# Nanobody replacements against the acetolactate synthase small subunit

The target was the acetolactate synthase small subunit from a Chloroflexota bacterium.

Target sequence: MKVSRNGSRQTIAALVEDRPGVLTRVASLFRRRGYNIESLAVGTTDEQGVSRMTIVVEGTSEVGDQVAKQLDKLIDVINAAVLDSTESIDRELALIKVVARPDQRREILDVAEIFRASVVDLSVSSLIIQITAANETIEALTDNLRPYGILEMVRTGAIALVRGEDTTQVVEFEDDELRRFHMGSGRIPTGQLPHLSD

Starting nanobody, numbered sequentially along the chain: EVQLVESGGGLVQAGGSLRLSCAASGFTFSDSVIYWYRQAPGKEREWVAAIDSDGDTEYADSVKGRFTISRDNSKNTVYLQMNSLKPEDTAVYYCNVLIIDDGGIATDYWGQGTQVTVSS

Here is the predicted structure of the unmutated complex.
């Protein structure tokens, strides 16, 4: 293999307060800096009022570090960190609708079985295949299905967690100076962007 | 147990007609896609016709316009009406279903087949 792809994808996790306007501020940041978002997934966590964003960008590790640092400056962002691919688990769900002529159907089913994908719909001339896997596995399955004809494909975007006992934690506030300073003064520390509800 | 039982085969003169039946049991028939295949001596099994749960059909080019697949969900039965039969249609005809289980694993099931012989 002549080209590595690992250095071109950076995964950032951000814990955010559940407030309107967070996505707008993230999008504005990415627009100003010229970051290329490959995917963004947002969902609630087990902590009330806290959501998690998983953002995948194209770029080097330096780009990933910059994205995490810039996200961390946003008022609604509690914590942002780059997830190293060697120390994290990522997963994405994809649904792939494939042309499946009855005389080719067995071949396509064999491919799905190799990738441990599920068949979730069957018609006379098509199949829908479901896979939950890392990006590289989804790409490999897609490449193996492409000769039959992909009618459409949908993906959720990756979500990721760090391996082992470490966590992407909500930062404990022993001192509410940053929060009190922001809420009480109308001044925002250098580098923070205004937080507005849409 | 999944079972498919074909019937209705026989000897017929070229230009004649036959109607094959496939009685099914052991699965939810109304949700299934049912296929007909055939195999002539010394040849590979080839697809003939298919019908899905919505009643949509497809046919192999060699039989299009001459064969009609249909289903009766109240009887768990699929039919193949074969008109304008040719000696080239001589084969064992098989009913097939592909069943997807709760884990998304698809398994083919086949009947025993029924012989169709078309004499010139």
């Amino acid at each position: 293999m002549k080209v590595s792809r690992n250095g071109s994808r950076q995964t950032i996790a951000a814990l955010v307060e559940d407030r309107p306007g967070v996505l707008t501020r993230v999008a504005s940041l990415f627009r100003r800096r010229g970051y290329n978002i490959e995917s963004l997934a947002v969902g609630t966590t087990d902590e009330q009022g806290v959501s998690r964003m998983t953002i995948v960008v194209e770029g080097t590790s330096e780009v990933g570090d910059q994205v995490a640092k810039q996200l961390d400056k946003l008022i609604d962002v509690i914590n942002a960190a780059v997830l190293d691919s060697t120390e994290s688990i990522d997963r994405e769900l994809a649904l792939i609708k494939v042309v499946a002529r009855p005389d080719q159907r067995r071949e396509i089913l064999d491919v799905a079985e190799i990738f441990r994908a599920s068949v979730v719909d069957l018609s006379v001339s098509s199949l829908i295949i479901q896979i939950t896997a890392a990006n590289e596995t989804i790409e490999a399955l897609t490449d193996n299905l492409r000769p039959y004809g992909i009618l459409e494909m949908v993906r959720t975007g990756a979500i990721a967690l760090v391996r082992g006992e470490d966590t992407t934690q909500v930062v404990e506030f022993e001192d509410d100076e940053l929060r009190r300073f922001h809420m009480g003064s109308g001044r925002i520390p250098t580098g923070q962007l205004p937080h507005l509800s849409d | 147990e999944v079972q498919l039982v074909e019937s209705g085969g026989g000897l017929v003169q070229a230009g004649g007609s036959l109607r094959l039946s496939c009685a099914a049991s052991g699965f939810t028939f109304s949700d299934s896609v049912i296929y007909w295949y055939r195999q002539a001596p010394g040849k590979e099994r080839e697809w003939v016709a298919a019908i899905d749960s919505d009643g949509d059909t497809e046919y192999a080019d060699s039989v299009k316009g001459r064969f009609t697949i249909s289903r009766d969900n109240s009887k768990n039965t699929v039919y193949l009406q074969m008109n304008s039969l040719k000696p080239e249609d001589t084969a064992v005809y098989y009913c097939n279903v592909l069943i997807i289980d709760d884990g998304g694993i698809a398994t083919d099931y086949w009947g025993q087949g029924t012989q169709v012989t078309v004499s010139s």

All structures here were predicted, and each stated effect on binding reflects a computed interface score, not a laboratory measurement.

## Y35K

The first candidate carried Y35K and showed a large predicted loss against the template, the best design so far (here the starting nanobody). Tyr35, in CDR1, had packed on target Pro102 and Arg105 and hydrogen-bonded to Arg105. The model could not place Lys35 with confidence. A likely reason is charge: lysine brings a positive group close to the positive Arg105. The template was unchanged.

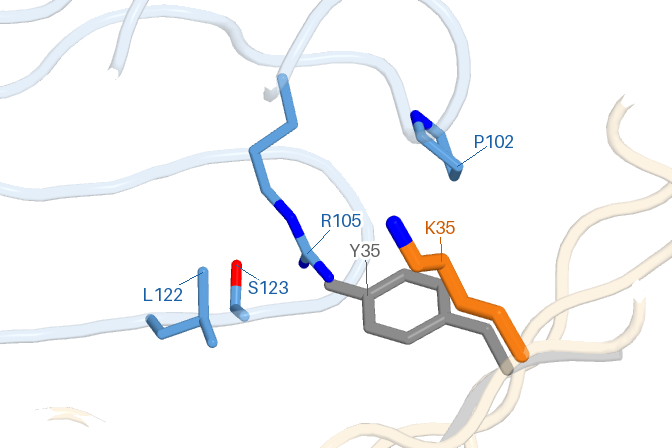
Close-up of Y35K with target residues Pro102, Arg105, Leu122 and Ser123; the old side chain is gray, the new one orange and the target blue. Each close-up shows one of several predicted models, with close polar atoms joined by dashes; the discussion ignores those that don't recur across predictions.

## D52G + E58Y + D108Y

This candidate combined D52G + E58Y + D108Y, and it underperformed the template in silico. In CDR2, Asp52 and Glu58 had both packed on target Val124; in CDR3, Asp108 had formed a salt bridge with target Arg105. No reliable placement emerged for the new side chains. Tyrosine has no negative charge to pair with Arg105, which may have contributed, but the three effects could not be separated. The template stayed as it was.

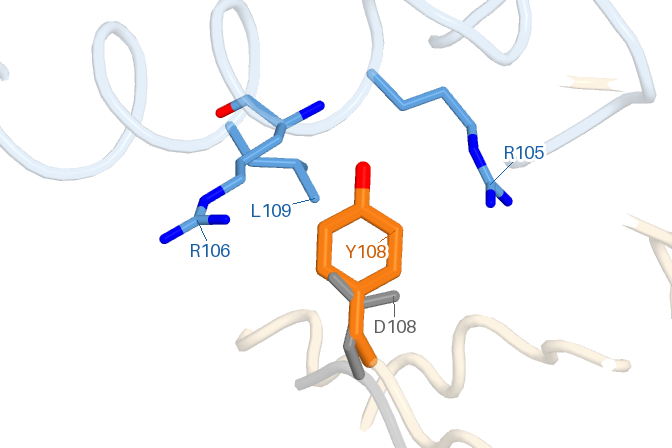
Close-up of D108Y with target residues Arg105, Arg106 and Leu109.

## D108A

With D108A as its only replacement, the next candidate ranked lower than the template. This tested the CDR3 salt bridge to target Arg105 by itself. The predicted pose was too uncertain to show what Ala108 touched, but alanine is uncharged and cannot form a salt bridge, which probably accounts for the loss. Asp108 was kept.

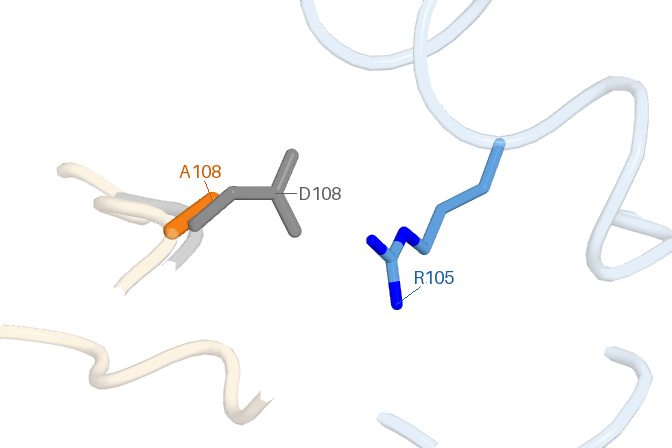
Close-up of D108A with target residue Arg105.

## Y35R + A50L + D52G

Y35R + A50L + D52G went in together, and computed binding went down sharply. Tyr35 had contacted target Pro102 and Arg105, while Ala50 and Asp52, both in CDR2, had packed on target Val124. The new contacts could not be read with confidence. Arg35, like Lys35, would place positive charge near Arg105, a plausible source of repulsion, though the CDR2 changes may also have mattered. None of the three was carried forward.

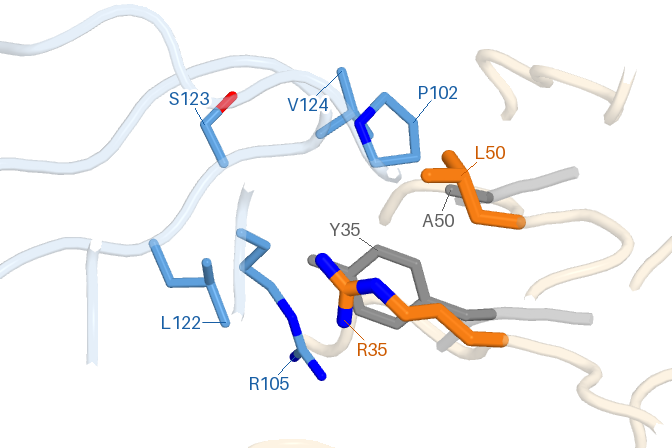
Close-up of Y35R and A50L with target residues Pro102, Arg105, Leu122, Ser123 and Val124.

## A50M + L98Q

The pair A50M + L98Q gave a large predicted loss. Leu98, in CDR3, had packed on target Arg105, Leu109 and Leu122, and Ala50 on target Val124. Neither new side chain had a dependable modelled position. Glutamine is polar and probably suits the two target leucines poorly; the bulkier Met50 could have added to the problem. The template kept Ala50 and Leu98.

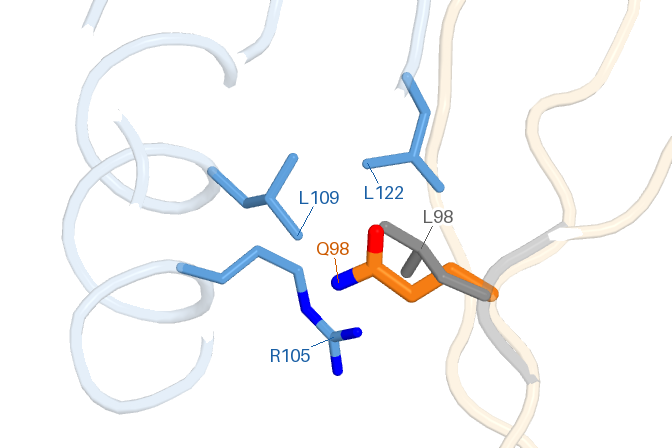
Close-up of L98Q, the variant laid onto the earlier design's pose, with target residues Arg105, Leu109 and Leu122.

## D52K + D56G

D52K + D56G left computed binding about level with the template. Lys52 still packed on target Val124, as Asp52 had. Asp56, also in CDR2, had made only marginal contact with Val124, and Gly56 made no steady contact. Elsewhere, the Tyr35 side chain gained a hydrogen bond to the backbone of target Ser123, while Val33 in CDR1 lost its packing there. These small shifts may have offset one another. Neither replacement was adopted.

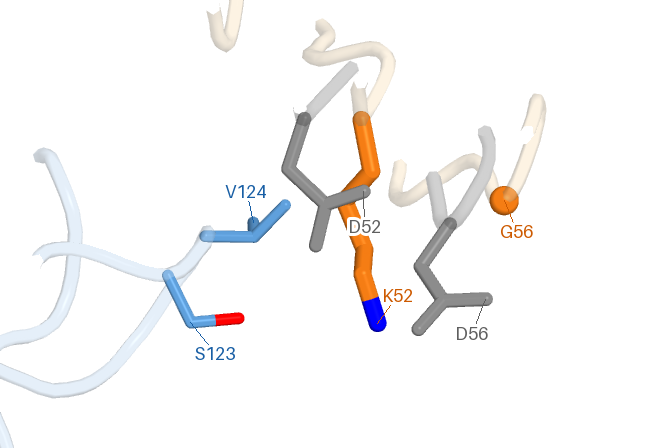
Close-up of D52K and D56G with target residues Ser123 and Val124.

## E58R + I100V + G104V

The candidate with E58R + I100V + G104V ranked far lower than the template. Glu58 had packed on target Val124 and Ile100, in CDR3, on target Val119. Gly104, also in CDR3, had paired backbone to backbone with Val119. The altered interface could not be modelled confidently. Valine adds bulk where glycine had none, which might have disturbed that pairing, but the trial did not isolate it. The template was retained.

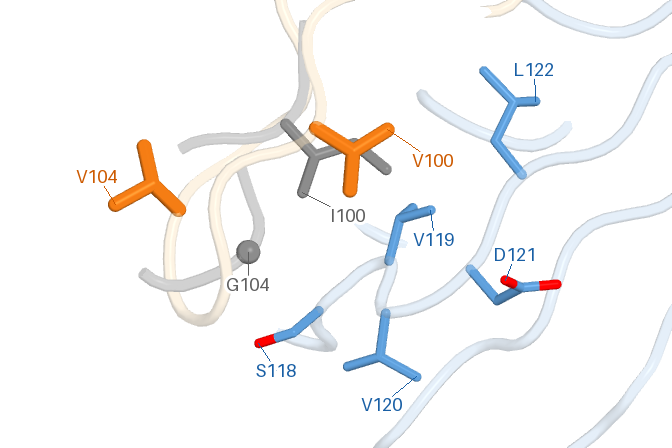
Close-up of I100V and G104V with target residues Ser118, Val119, Val120, Asp121 and Leu122.

## I34M + L98V + I100T

I34M + L98V + I100T produced a predicted loss. Ile34, in CDR1, had no steady target contact to lose. Leu98 had packed on target Arg105, Leu109 and Leu122, and Ile100 on target Val119. Where the replacements settled remained unclear. Threonine is more polar than isoleucine and so perhaps a weaker partner for Val119, but no single change could be blamed. All three were dropped.

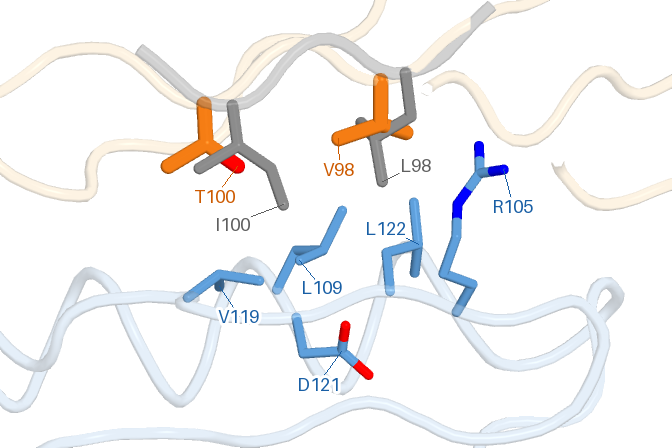
Close-up of L98V and I100T with target residues Arg105, Leu109, Val119, Asp121 and Leu122.

## D52E + E58A + I100T

In this candidate, D52E + E58A + I100T together ranked lower than the template. Asp52 and Glu58 had packed on target Val124, and Ile100 on target Val119. The prediction gave no trustworthy new contacts. The polar Thr100 may again have matched Val119 less well than isoleucine, while Ala58 offered a much smaller surface than glutamate. The separate contributions stayed unknown, and the template did not change.

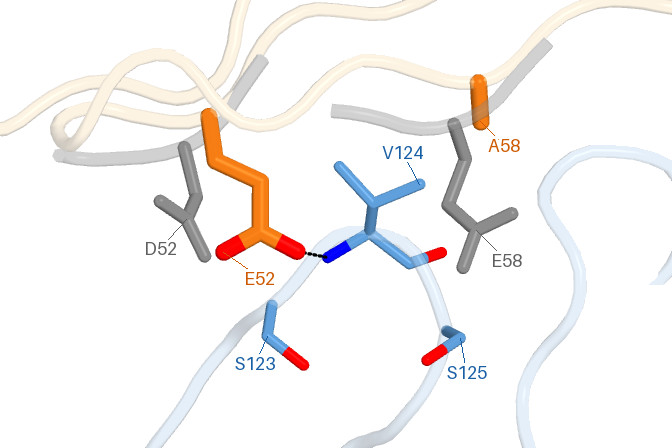
Close-up of D52E and E58A with target residues Ser123, Val124 and Ser125.

## Y35F + I100N + G104A

Y35F + I100N + G104A also underperformed in silico. Tyr35 had packed on target Pro102 and Arg105 and hydrogen-bonded to Arg105; Ile100 had packed on target Val119, with which Gly104 paired through the backbone. The resulting pose was not well defined. Phenylalanine keeps the aromatic ring but lacks the hydroxyl, so loss of the hydrogen bond is one possible cause among three changes. The template was kept.

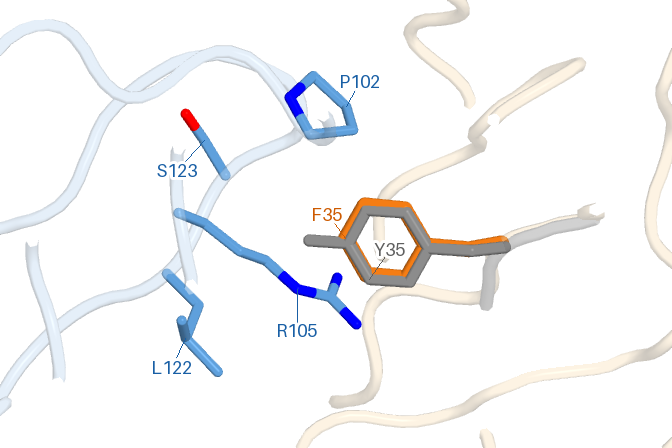
Close-up of Y35F with target residues Pro102, Arg105, Leu122 and Ser123.

## Y35T + D52E

Y35T + D52E outperformed the template in silico, and both replacements were carried forward. Thr35 kept the packing on target Pro102 and the hydrogen bond to target Arg105. Glu52 packed on target Ser123 as well as Val124. Trp47, in the framework, gained packing on target Asp103, and Glu58 on target Ser125.

There were losses too, all at Arg105: the Asn96 hydrogen bond, the Leu98 packing and the Asp108 salt bridge. Threonine is smaller yet still polar, which may explain how it kept the hydrogen bond, but the contacts do not fully explain the gain or divide it between the two replacements.

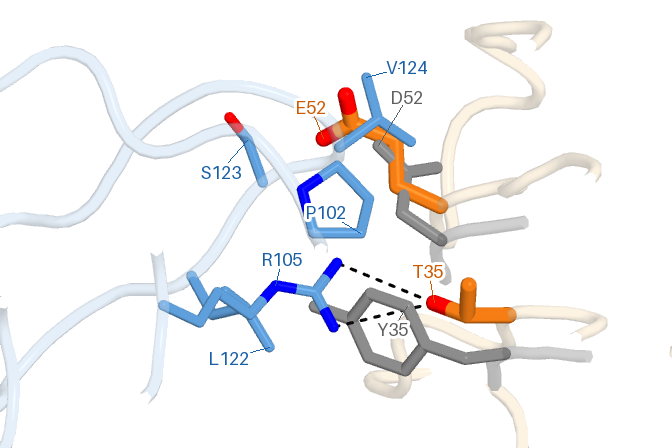
Close-up of Y35T and D52E with target residues Pro102, Arg105, Leu122, Ser123 and Val124.

## D56S + E58L + A106G

Built on that new template, D56S + E58L + A106G brought a further predicted gain, and all three became part of the template. Leu58 packed on target Pro102 and Val124, where Glu58 had touched Val124 and Ser125. Ser56 remained marginal. Gly106, in CDR3, gave up alanine's packing on target Leu109, but neighboring Ile105 gained contacts with Leu109 and target Glu113, and Ile100 gained Leu122. Nonpolar leucine probably suits Pro102 and Val124 better than charged glutamate, though the gain belongs to the set.

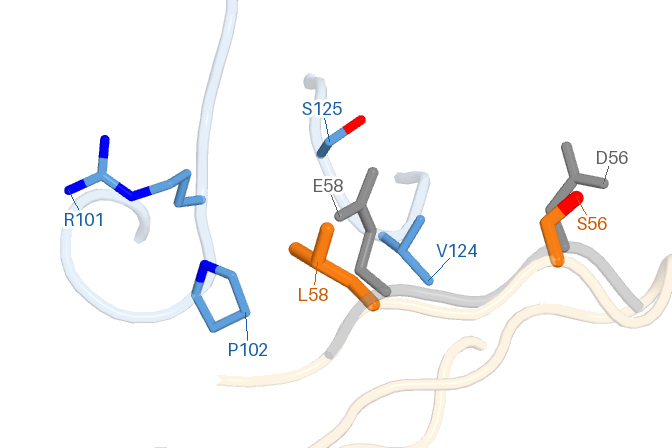
Close-up of E58L and D56S with target residues Arg101, Pro102, Val124 and Ser125.

## T35A + L98K + G103N

T35A + L98K + G103N caused a large drop in computed binding. Thr35 had packed on target Pro102 and hydrogen-bonded to Arg105, Leu98 had packed on target Leu109 and Leu122, and Gly103 had made only slight contact with target Ser118. The model did not settle on new positions. A charged lysine is probably a poor match for two leucines, and alanine's side chain cannot hydrogen-bond, but the shares are unknown. The template was left alone.

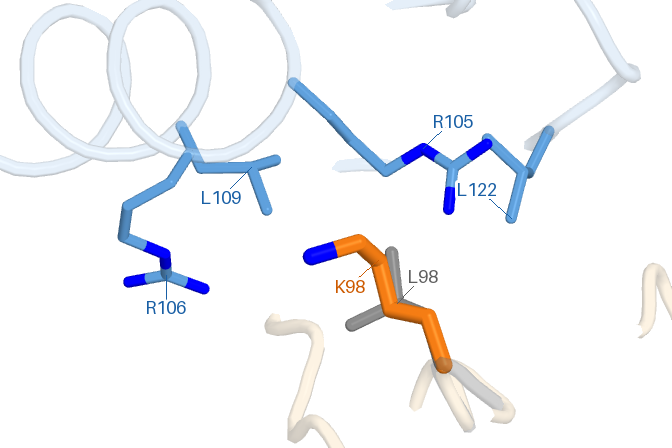
Close-up of L98K, the variant laid onto the earlier design's pose, with target residues Arg105, Arg106, Leu109 and Leu122.

## L98V

L98V, tested alone, ranked higher than the template and was carried forward. Val98 still packed on target Leu109 and Leu122. Around it, the backbone of Gly103 gained a hydrogen bond to target Ser118, and that of Gly106 gained one to target Arg106. In exchange, Ile100 lost contacts with target Asp121 and Leu122, and Ile105 lost Leu109. The shorter, still nonpolar side chain may have let CDR3 settle differently.

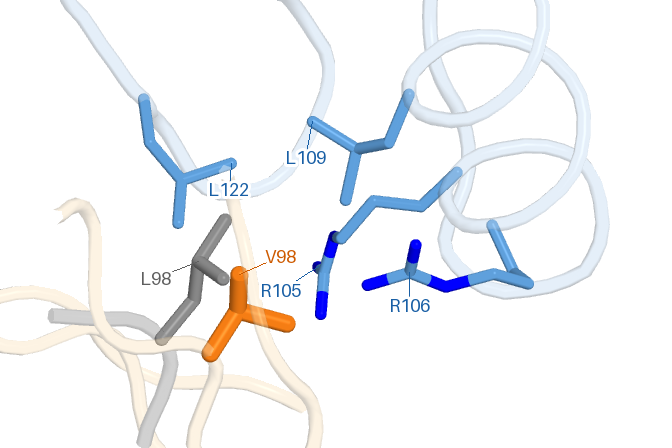
Close-up of L98V with target residues Arg105, Arg106, Leu109 and Leu122.

## E52D + G104K + G106V

E52D + G104K + G106V yielded a predicted loss. Asp52 kept the packing on target Ser123 and Val124. Lys104 lost the backbone pairing with target Val119, leaving only slight contact there and with Ser118. Val106 packed on target Leu109 and Val119 but lost its backbone hydrogen bond to Arg106.

Ile100 regained Asp121 and Leu122, whereas Val98 lost Leu109. Hydrogen bonds from Thr35 to Arg105 and from the Tyr37 side chain to the backbone of Pro102 also disappeared. Fewer hydrogen bonds may explain the result, without singling out one replacement. The template stood.

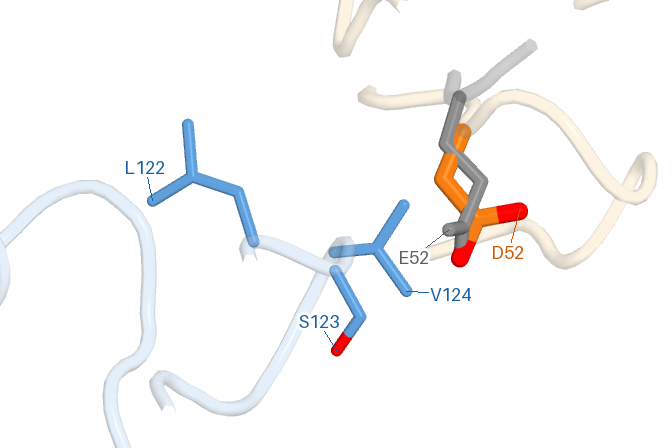
Close-up of E52D with target residues Leu122, Ser123 and Val124.

## Overall best design

The best design carried Y35T + D52E + D56S + E58L + L98V + A106G and showed a large predicted gain over the starting nanobody. Its modelled interface was only moderately confident. In it, Asp108 formed a salt bridge with target Arg106 rather than Arg105.

Final sequence: EVQLVESGGGLVQAGGSLRLSCAASGFTFSDSVITWYRQAPGKEREWVAAIESDGSTLYADSVKGRFTISRDNSKNTVYLQMNSLKPEDTAVYYCNVVIIDDGGIGTDYWGQGTQVTVSS

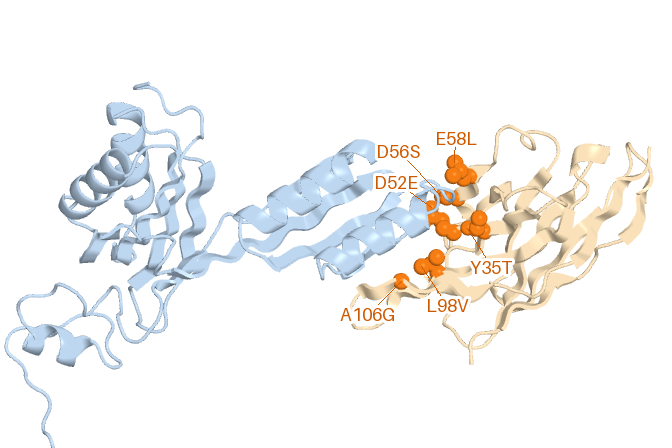
The whole final complex, with the target pale blue, the binder pale orange and the side chains that differ from the start shown as orange spheres.

## What this target wants from a binder

The predictions favored a small polar side chain at position 35, facing target Pro102 and Arg105. Threonine served there alongside D52E; lysine lost heavily by itself, so positive charge is best avoided.

Position 98 called for a compact nonpolar residue against target Leu109 and Leu122. Valine outranked leucine when tested alone in the later template, while glutamine and lysine appeared only in losing combinations. Isoleucine at position 100 is the safer choice beside target Val119, since valine, threonine and asparagine all came in candidates that lost, though never alone.

An acid at position 108 was favored near target Arg105 and Arg106: removing it alone cost predicted binding in the starting design. Glycine at 104 seems worth keeping for its backbone pairing with Val119, as alanine, valine and lysine all accompanied losses. Glycine at 103 and 106 also supported backbone hydrogen bonds in the final model.

In CDR2, leucine at 58 suited Pro102 and Val124, and glutamate at 52 reached Ser123 and Val124, but both arrived in combinations. Keeping alanine at 50 is a cautious choice, because larger leucine and methionine appeared only in candidates with large losses.